Nanobody substitutions against an Alistipes ABC transporter ATPase

The target is the ATPase component of an ABC-type branched-chain amino acid transport system from Alistipes.

Target sequence: MPPAEKHILEIDSAELAFGERRILSGVYLLVETGGVTAVLGRNGCGKSCLMKILSGSLKAGFCSMRIDGKWHRRFTEKEIRYLPQHPFIPGWLRLERALGDFGLQREDLERWFPEFISLRGTRIGELSGGEQRILECFIILRSPARFILLDEPFSQIAPLHVATLQTLIRQEKATKGILLTDHMYRHVTGIADRLYVMADGQAYPCENDEDLVRRGYLNHL

Starting nanobody, numbered sequentially along the chain: QVQLQESGGGLVQPGGSLRLSCAASIFTFRNYMMSWVRQAPGEGREWVSYISYNGDRTYYADSVKGRFTIARDNVKNTLYLLMDSLKSDDTAVYYCARVAGGSRDYYKEENYDVWGQGTQVTVSS

Folding the sequences together gives this model.
Amino acid sequence: MPPAEKHILEIDSAELAFGERRILSGVYLLVETGGVTAVLGRNGCGKSCLMKILSGSLKAGFCSMRIDGKWHRRFTEKEIRYLPQHPFIPGWLRLERALGDFGLQREDLERWFPEFISLRGTRIGELSGGEQRILECFIILRSPARFILLDEPFSQIAPLHVATLQTLIRQEKATKGILLTDHMYRHVTGIADRLYVMADGQAYPCENDEDLVRRGYLNHL
Amino acid sequence: QVQLQESGGGLVQPGGSLRLSCAASIFTFRNYMMSWVRQAPGEGREWVSYISYNGDRTYYADSVKGRFTIARDNVKNTLYLLMDSLKSDDTAVYYCARVAGGSRDYYKEENYDVWGQGTQVTVSS
């Protein structure tokens, strides 16, 4: 296959406040195609708000969003696809119908997650929370968008399936830029090519373990 | 802030037509299946129609099949219901609703997690 074309997504100077509560205070980060950018932070620190601003579902007080240096007010579905924290696929759909609506085949899902073979014909609402999350992650990751945003993609997912999903993420980054959020360092170690820690309404680049200790994600080096 | 806002209702004679619109904001519209749900005076809410993410699949309650058309515009973040051959039984408040992820059916109101305010459609001579 030919090499994927390089593209860069940036959010710059993102500001957000609800009354006196400031959520984001001049956030900058970037995502490159061919790579995984991870954002670590405690629950409630603004990770989901940042993702929602990028996806167009929340309006920032101010921000500059750019692809390849060109300003965008919002992004098309060819540019960005977003995995929200909460389920978005109706439970009455049969599994194959849901995949088909996103242009995917049951066999592709089953190749990555063989346990879905025994779930053929199952309605989405009959799946466990973890199974539903796997399905939604799979659907969004397989989207033909240039950038994929994953809001806490490993939530509710058993450790074995986290490893499989991490492998899928490593494969999909070959043609896409991936931004994901998490509150646990162990989920992103080994897959993140670029790491930020969100604290105090800002996103701090982390280039080494000393940055993680300084931000409270590791006790000692 | 309002996430779904319906418009286009009104008074119409039997056999007439109306076009309902629903403007979506604050959520990623193209991620969700959407429905129209109606409520006649003194009745519970009744599912009317739903539409897939990209608009390629549409489904209708038997009572409106062949007369109503659901459509969506993912660029304008708008859901539509084109109603033809209206009958007095179609008199209701019509709601635009977002289908909740993981919902077990499409006919119960608890399976929709975002609702519009509704628009009144009245069919009378």

All structures and binding effects here are computed predictions, and confirming them would take experiments.

The first candidate makes the substitution Ser103Arg in CDR3 of the starting nanobody, which serves as the baseline. It is computed to be unfavorable. Ser103 forms backbone-to-backbone hydrogen bonds with Gly91 and Trp92 in a target loop, holding the chains close together. With arginine, the nanobody cannot be placed reliably on the target, so its new contacts are unknown. A long, charged side chain may be hard to accommodate where the backbones meet. Ser103 stays.

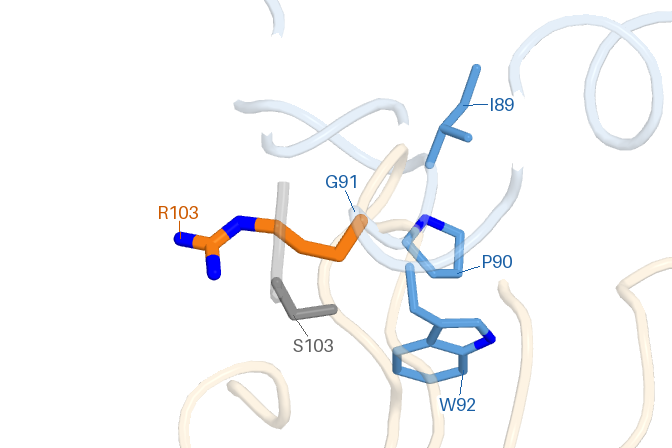
Ser103Arg laid onto the baseline pose near target Ile89, Pro90, Gly91 and Trp92, with the old side chain in gray, the new one in orange and target residues in blue. Here and below, any dashes link polar atoms that lie close in one sampled model; the text counts only contacts that most of the models share.

Ser52Ala, in CDR2, is computed to be about neutral. Serine only grazes target Asp101, and alanine does the same. The substitution removes a hydroxyl that has no modelled hydrogen bond to the target, which probably explains why it matters so little. The baseline keeps serine.

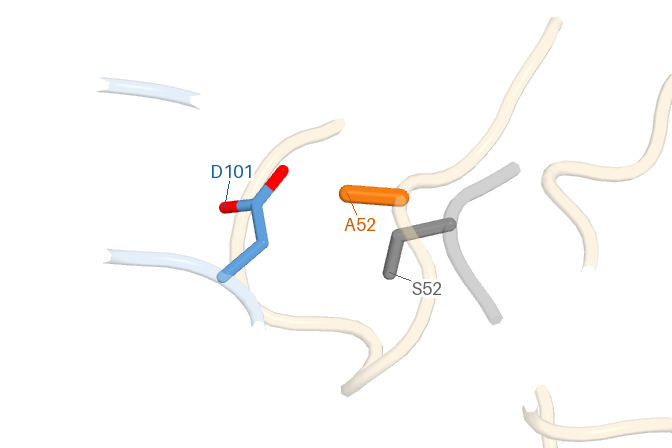
Ser52Ala beside target Asp101.

In CDR1, Asn31His gives an unfavorable computed result. Asn31 hydrogen-bonds to the backbone of Tyr82, on a target strand, while the histidine candidate has no dependable binding pose. A bond to a strand backbone needs a particular reach and angle, and the bulkier, more rigid imidazole ring may fail to reproduce the geometry of the amide. The substitution is set aside.

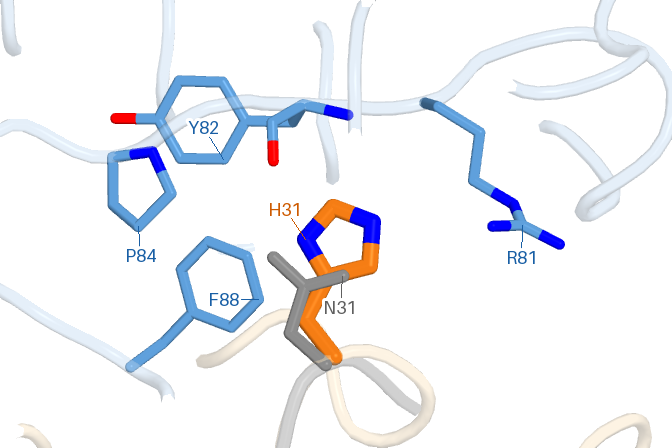
Asn31His with target Arg81, Tyr82, Pro84 and Phe88.

The next candidate carries Gly102Leu in CDR3 and is computed to be unfavorable. The backbone of Gly102 hydrogen-bonds to that of target Ile89. With leucine, the arrangement of the complex becomes uncertain. Glycine takes up minimal room and allows backbone angles that other residues disfavor, and either property could be what lets CDR3 lie against the target loop. Gly102 is retained.

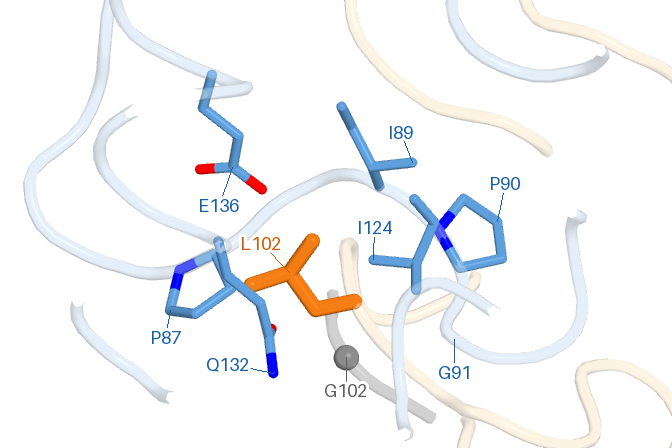
Gly102Leu laid onto the baseline pose among target Pro87, Ile89, Pro90, Gly91, Ile124, Gln132 and Glu136.

For Arg104Gly, also in CDR3, the computed effect is essentially neutral. Arginine donates a hydrogen bond to the backbone of target Gly125. Glycine gives up that bond and makes only a glancing contact with target Trp92. The bond apparently brings little net benefit, perhaps because fixing a long, flexible side chain in place costs about as much as the bond returns. The baseline is unchanged.

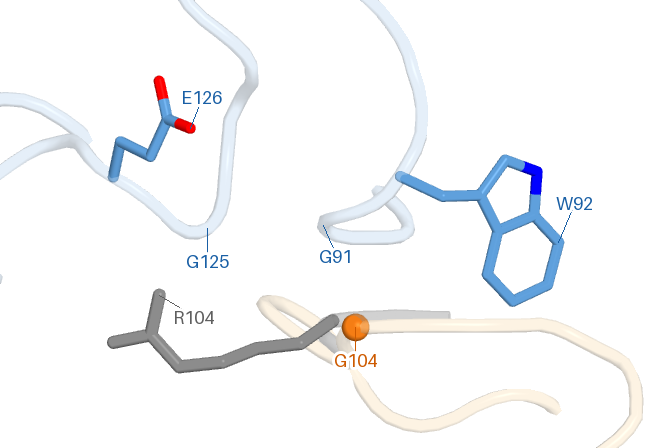
Arg104Gly with target Gly91, Trp92, Gly125 and Glu126.

Thr28Val, in CDR1, is computed to be favorable. Threonine brushes target Ser55, Ser57 and Tyr82, whereas valine settles against Tyr82. The two side chains have nearly the same branched shape, but valine has a methyl where threonine has a hydroxyl. The likely gain is that a nonpolar group suits the tyrosine ring better than a hydroxyl with no hydrogen-bond partner on the target. This candidate becomes the baseline.

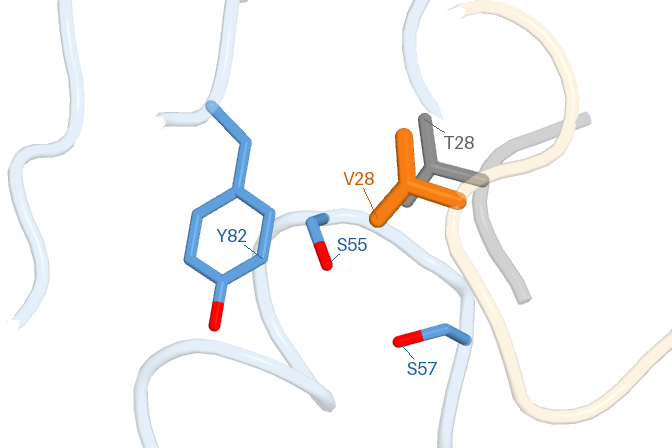
Thr28Val next to target Ser55, Ser57 and Tyr82.

On the new baseline, the CDR3 substitution Gly101Ala is computed to be strongly unfavorable. Gly101 has only light contact here with target Pro87, Phe88 and Ile89, although in the starting model its backbone hydrogen-bonds to that of Pro87. The alanine candidate yields no trustworthy pose. Such a large penalty for an added methyl suggests a tight space or a loop conformation that needs glycine, which the light contacts alone would not reveal. Glycine stays.

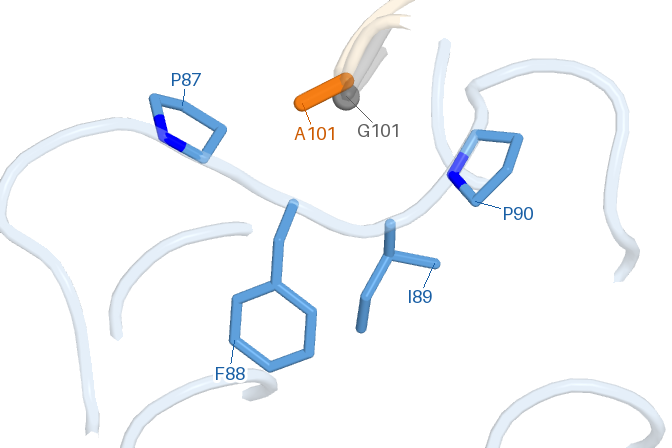
Gly101Ala alongside target Pro87, Phe88, Ile89 and Pro90.

Ser103Ile changes the CDR3 serine to a hydrophobic residue, and the computed outcome is strongly unfavorable. In the baseline, Ser103 pairs its backbone with target Gly91 and Trp92 and rests against Trp92. Isoleucine might seem a good neighbor for tryptophan, but the prediction settles on no clear complex. A side chain that branches right next to the backbone may crowd the pairing. Since arginine is also unfavorable here, size looks like the shared problem. The candidate is dropped.

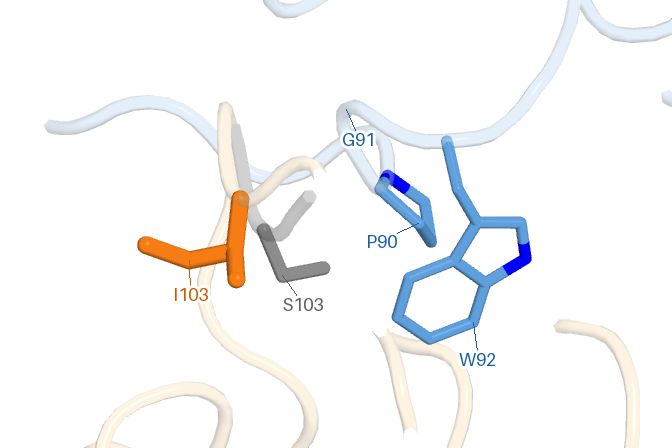
Ser103Ile with target Pro90, Gly91 and Trp92.

Phe27Met, in CDR1, is computed to be strongly favorable. Phenylalanine only skims target Ser57, while Met27 forms a backbone-to-backbone hydrogen bond with target Gly56. At the same time, the neighboring nanobody residue Ile26 loses its backbone hydrogen bond with target Ser57. The new bond does not involve the methionine side chain, so the effect is probably indirect: a flexible chain in place of a rigid ring may let CDR1 sit more comfortably along this target loop. The exchange of bonds does not by itself explain the size of the gain. Met27 joins Val28 in the baseline.

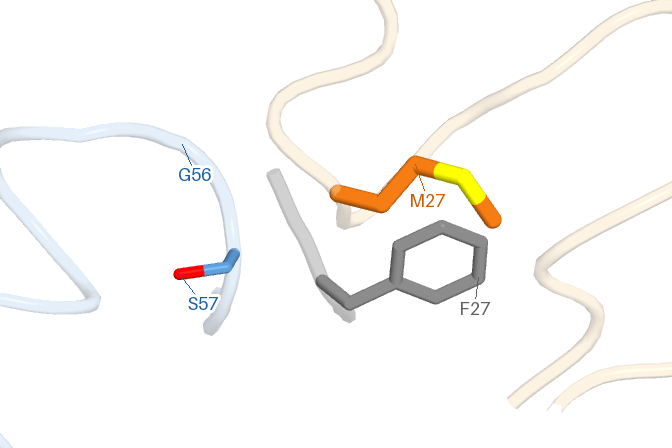
Phe27Met beside target Gly56 and Ser57.

With Tyr53Arg in CDR2, the computed result is strongly unfavorable. Tyr53 lies against Asp101 and Phe102 on a target helix. Arginine could in principle pair with the aspartate, but no reliable pose emerges to support that idea. The site seems to value the broad aromatic surface of tyrosine, which suits a neighboring phenylalanine, more than an opposite charge. Tyr53 remains.

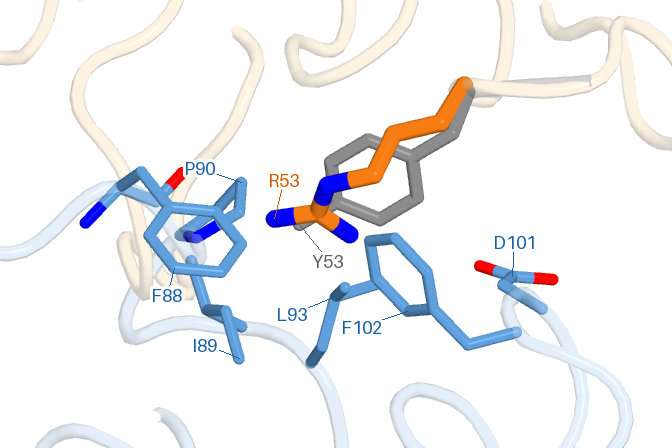
Tyr53Arg laid onto the baseline pose near target Phe88, Ile89, Pro90, Leu93, Asp101 and Phe102.

Ser103Glu places an acidic side chain in CDR3 and is computed to be strongly unfavorable. Serine's backbone bonds to target Gly91 and Trp92, and its contact with the tryptophan, give way to a complex too uncertain to interpret. Positive, hydrophobic and negative replacements have now all fared worse than serine. All are larger, so the simplest inference is that this position needs a small residue, though its hydroxyl may also matter. The baseline keeps Ser103.

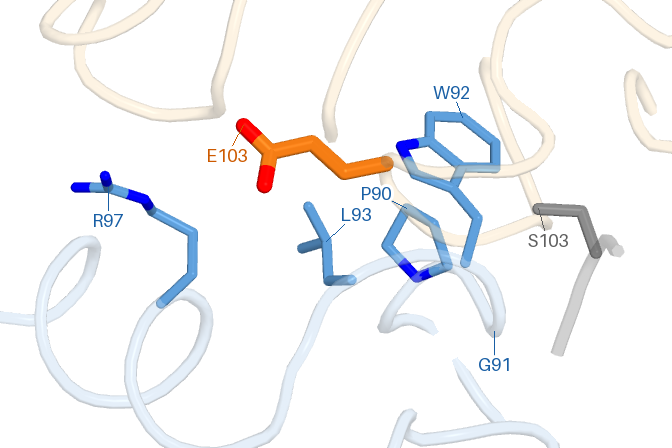
Ser103Glu laid onto the baseline pose with target Pro90, Gly91, Trp92, Leu93 and Arg97.

The CDR1 substitution Ile26Gly has a strongly unfavorable computed effect. Isoleucine sits against target Ser57, which glycine scarcely reaches. The backbone hydrogen bond between nanobody Met27 and target Gly56 also disappears. Ile26 may therefore both supply contact surface and steady the loop so that its neighbor can bond, a role for which the much more flexible glycine is poorly suited. Isoleucine is kept.

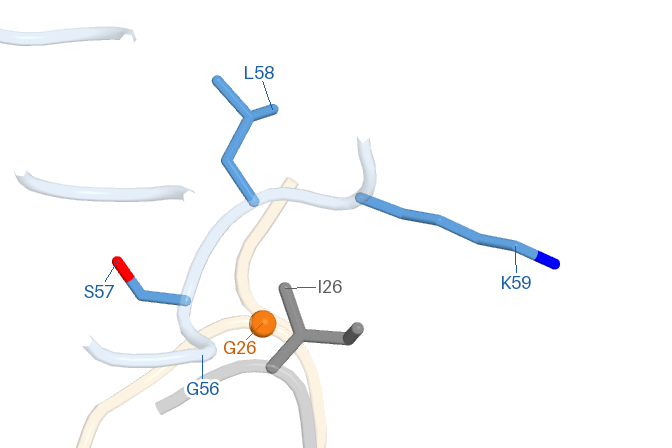
Ile26Gly near target Gly56, Ser57, Leu58 and Lys59.

Arg30His, further along CDR1, is computed to be favorable. Arg30 leans on target Glu77 and hydrogen-bonds to the backbone of target Ile80, but it also brings a positive charge close to target Arg81. Histidine loses the hydrogen bond and fits against both Glu77 and Arg81. Elsewhere, nanobody framework residue Asn74 gains a hydrogen bond to target Glu77. Histidine is mostly uncharged at neutral pH, so relief of repulsion is a plausible reason for the gain, possibly helped by the new contacts. His30 is carried into the baseline.

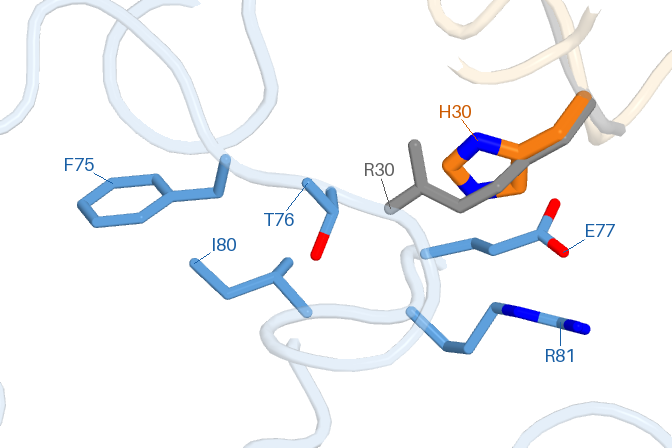
Arg30His among target Phe75, Thr76, Glu77, Ile80 and Arg81.

Arg57Ser, in CDR2, produces no appreciable computed change. The nanobody's Arg57 forms a salt bridge with target Asp101 while lying against the like-charged target Arg97. Serine makes only faint contact with either, and the backbone of nanobody Asp105 gains a hydrogen bond to target Trp92. Attraction and repulsion are removed together and may roughly cancel, with the new bond perhaps covering any difference. The baseline retains Arg57.

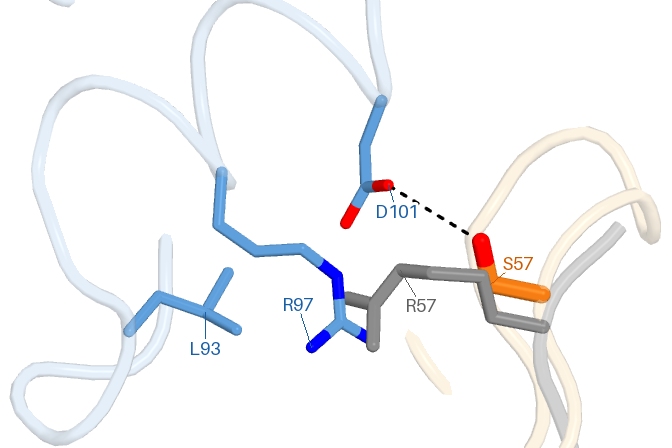
Arg57Ser with target Leu93, Arg97 and Asp101.

Asn31Leu, in CDR1, is computed to be about neutral. In this baseline, asparagine hydrogen-bonds to the backbone of target Tyr82 and rests on target Phe88. The leucine side chain cannot make that bond, but it nestles among target Tyr82, Pro84 and Phe88. The bond from nanobody Asn74 to target Glu77 is also lost. Added nonpolar contact seems to offset the missing bonds, which suggests that the earlier penalty for histidine reflects its shape or polarity more than a lost hydrogen bond. Asn31 stays.

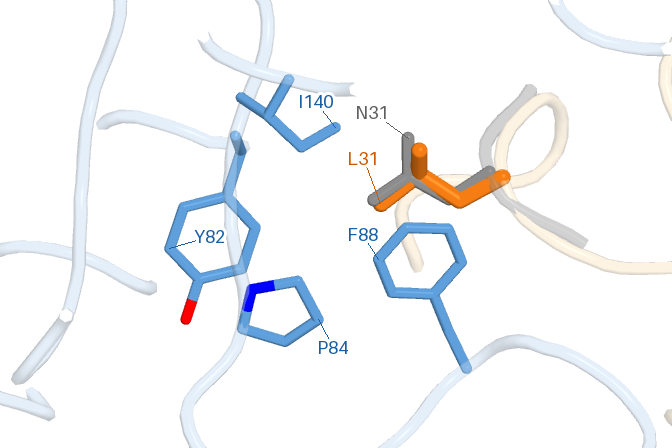
Asn31Leu near target Tyr82, Pro84, Phe88 and Ile140.

The best design in the series combines Thr28Val, Phe27Met and Arg30His, all in CDR1. It is computed to be far more favorable than the starting nanobody, and its interface is predicted with confidence.

Final sequence: QVQLQESGGGLVQPGGSLRLSCAASIMVFHNYMMSWVRQAPGEGREWVSYISYNGDRTYYADSVKGRFTIARDNVKNTLYLLMDSLKSDDTAVYYCARVAGGSRDYYKEENYDVWGQGTQVTVSS

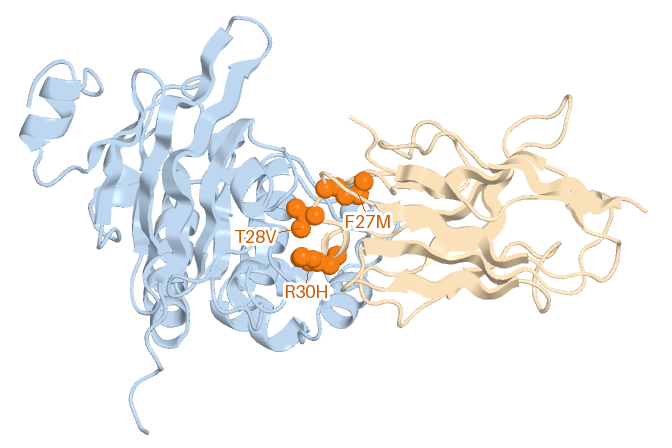
The whole final complex, with the target in pale blue, the nanobody in pale orange and the side chains that differ from the start as orange spheres.

The predictions favor a binder that lays its CDR3 backbone directly against the target loop from Pro87 to Trp92. That calls for small residues in the nanobody: glycine at 101 and 102, and serine at 103. Around them, nanobody Tyr32, Met33, Tyr50, Val99 and Tyr106 cover target Phe88, Pro90, Trp92 and Leu93 with aromatic and nonpolar side chains, although no substitution tests their importance. In CDR2, the aromatic Tyr53 is much preferred over arginine against target Asp101 and Phe102.

In CDR1, the predictions favor isoleucine at 26 against target Ser57, a flexible methionine at 27 with its backbone bonded to target Gly56, and a small nonpolar valine at 28 against target Ser55 and Tyr82. A largely neutral histidine suits position 30, beside target Glu77 and Arg81. Position 31 accepts either a hydrogen-bonding asparagine or a nonpolar leucine, while nanobody positions 52, 57 and 104 tolerate the smaller residues tried.

For predicted binding, the things to avoid in the nanobody are added bulk at 101 to 103, loss of the side chain at 26, histidine at 31, arginine in place of the ring at 53, and a positive charge at 30 next to target Arg81.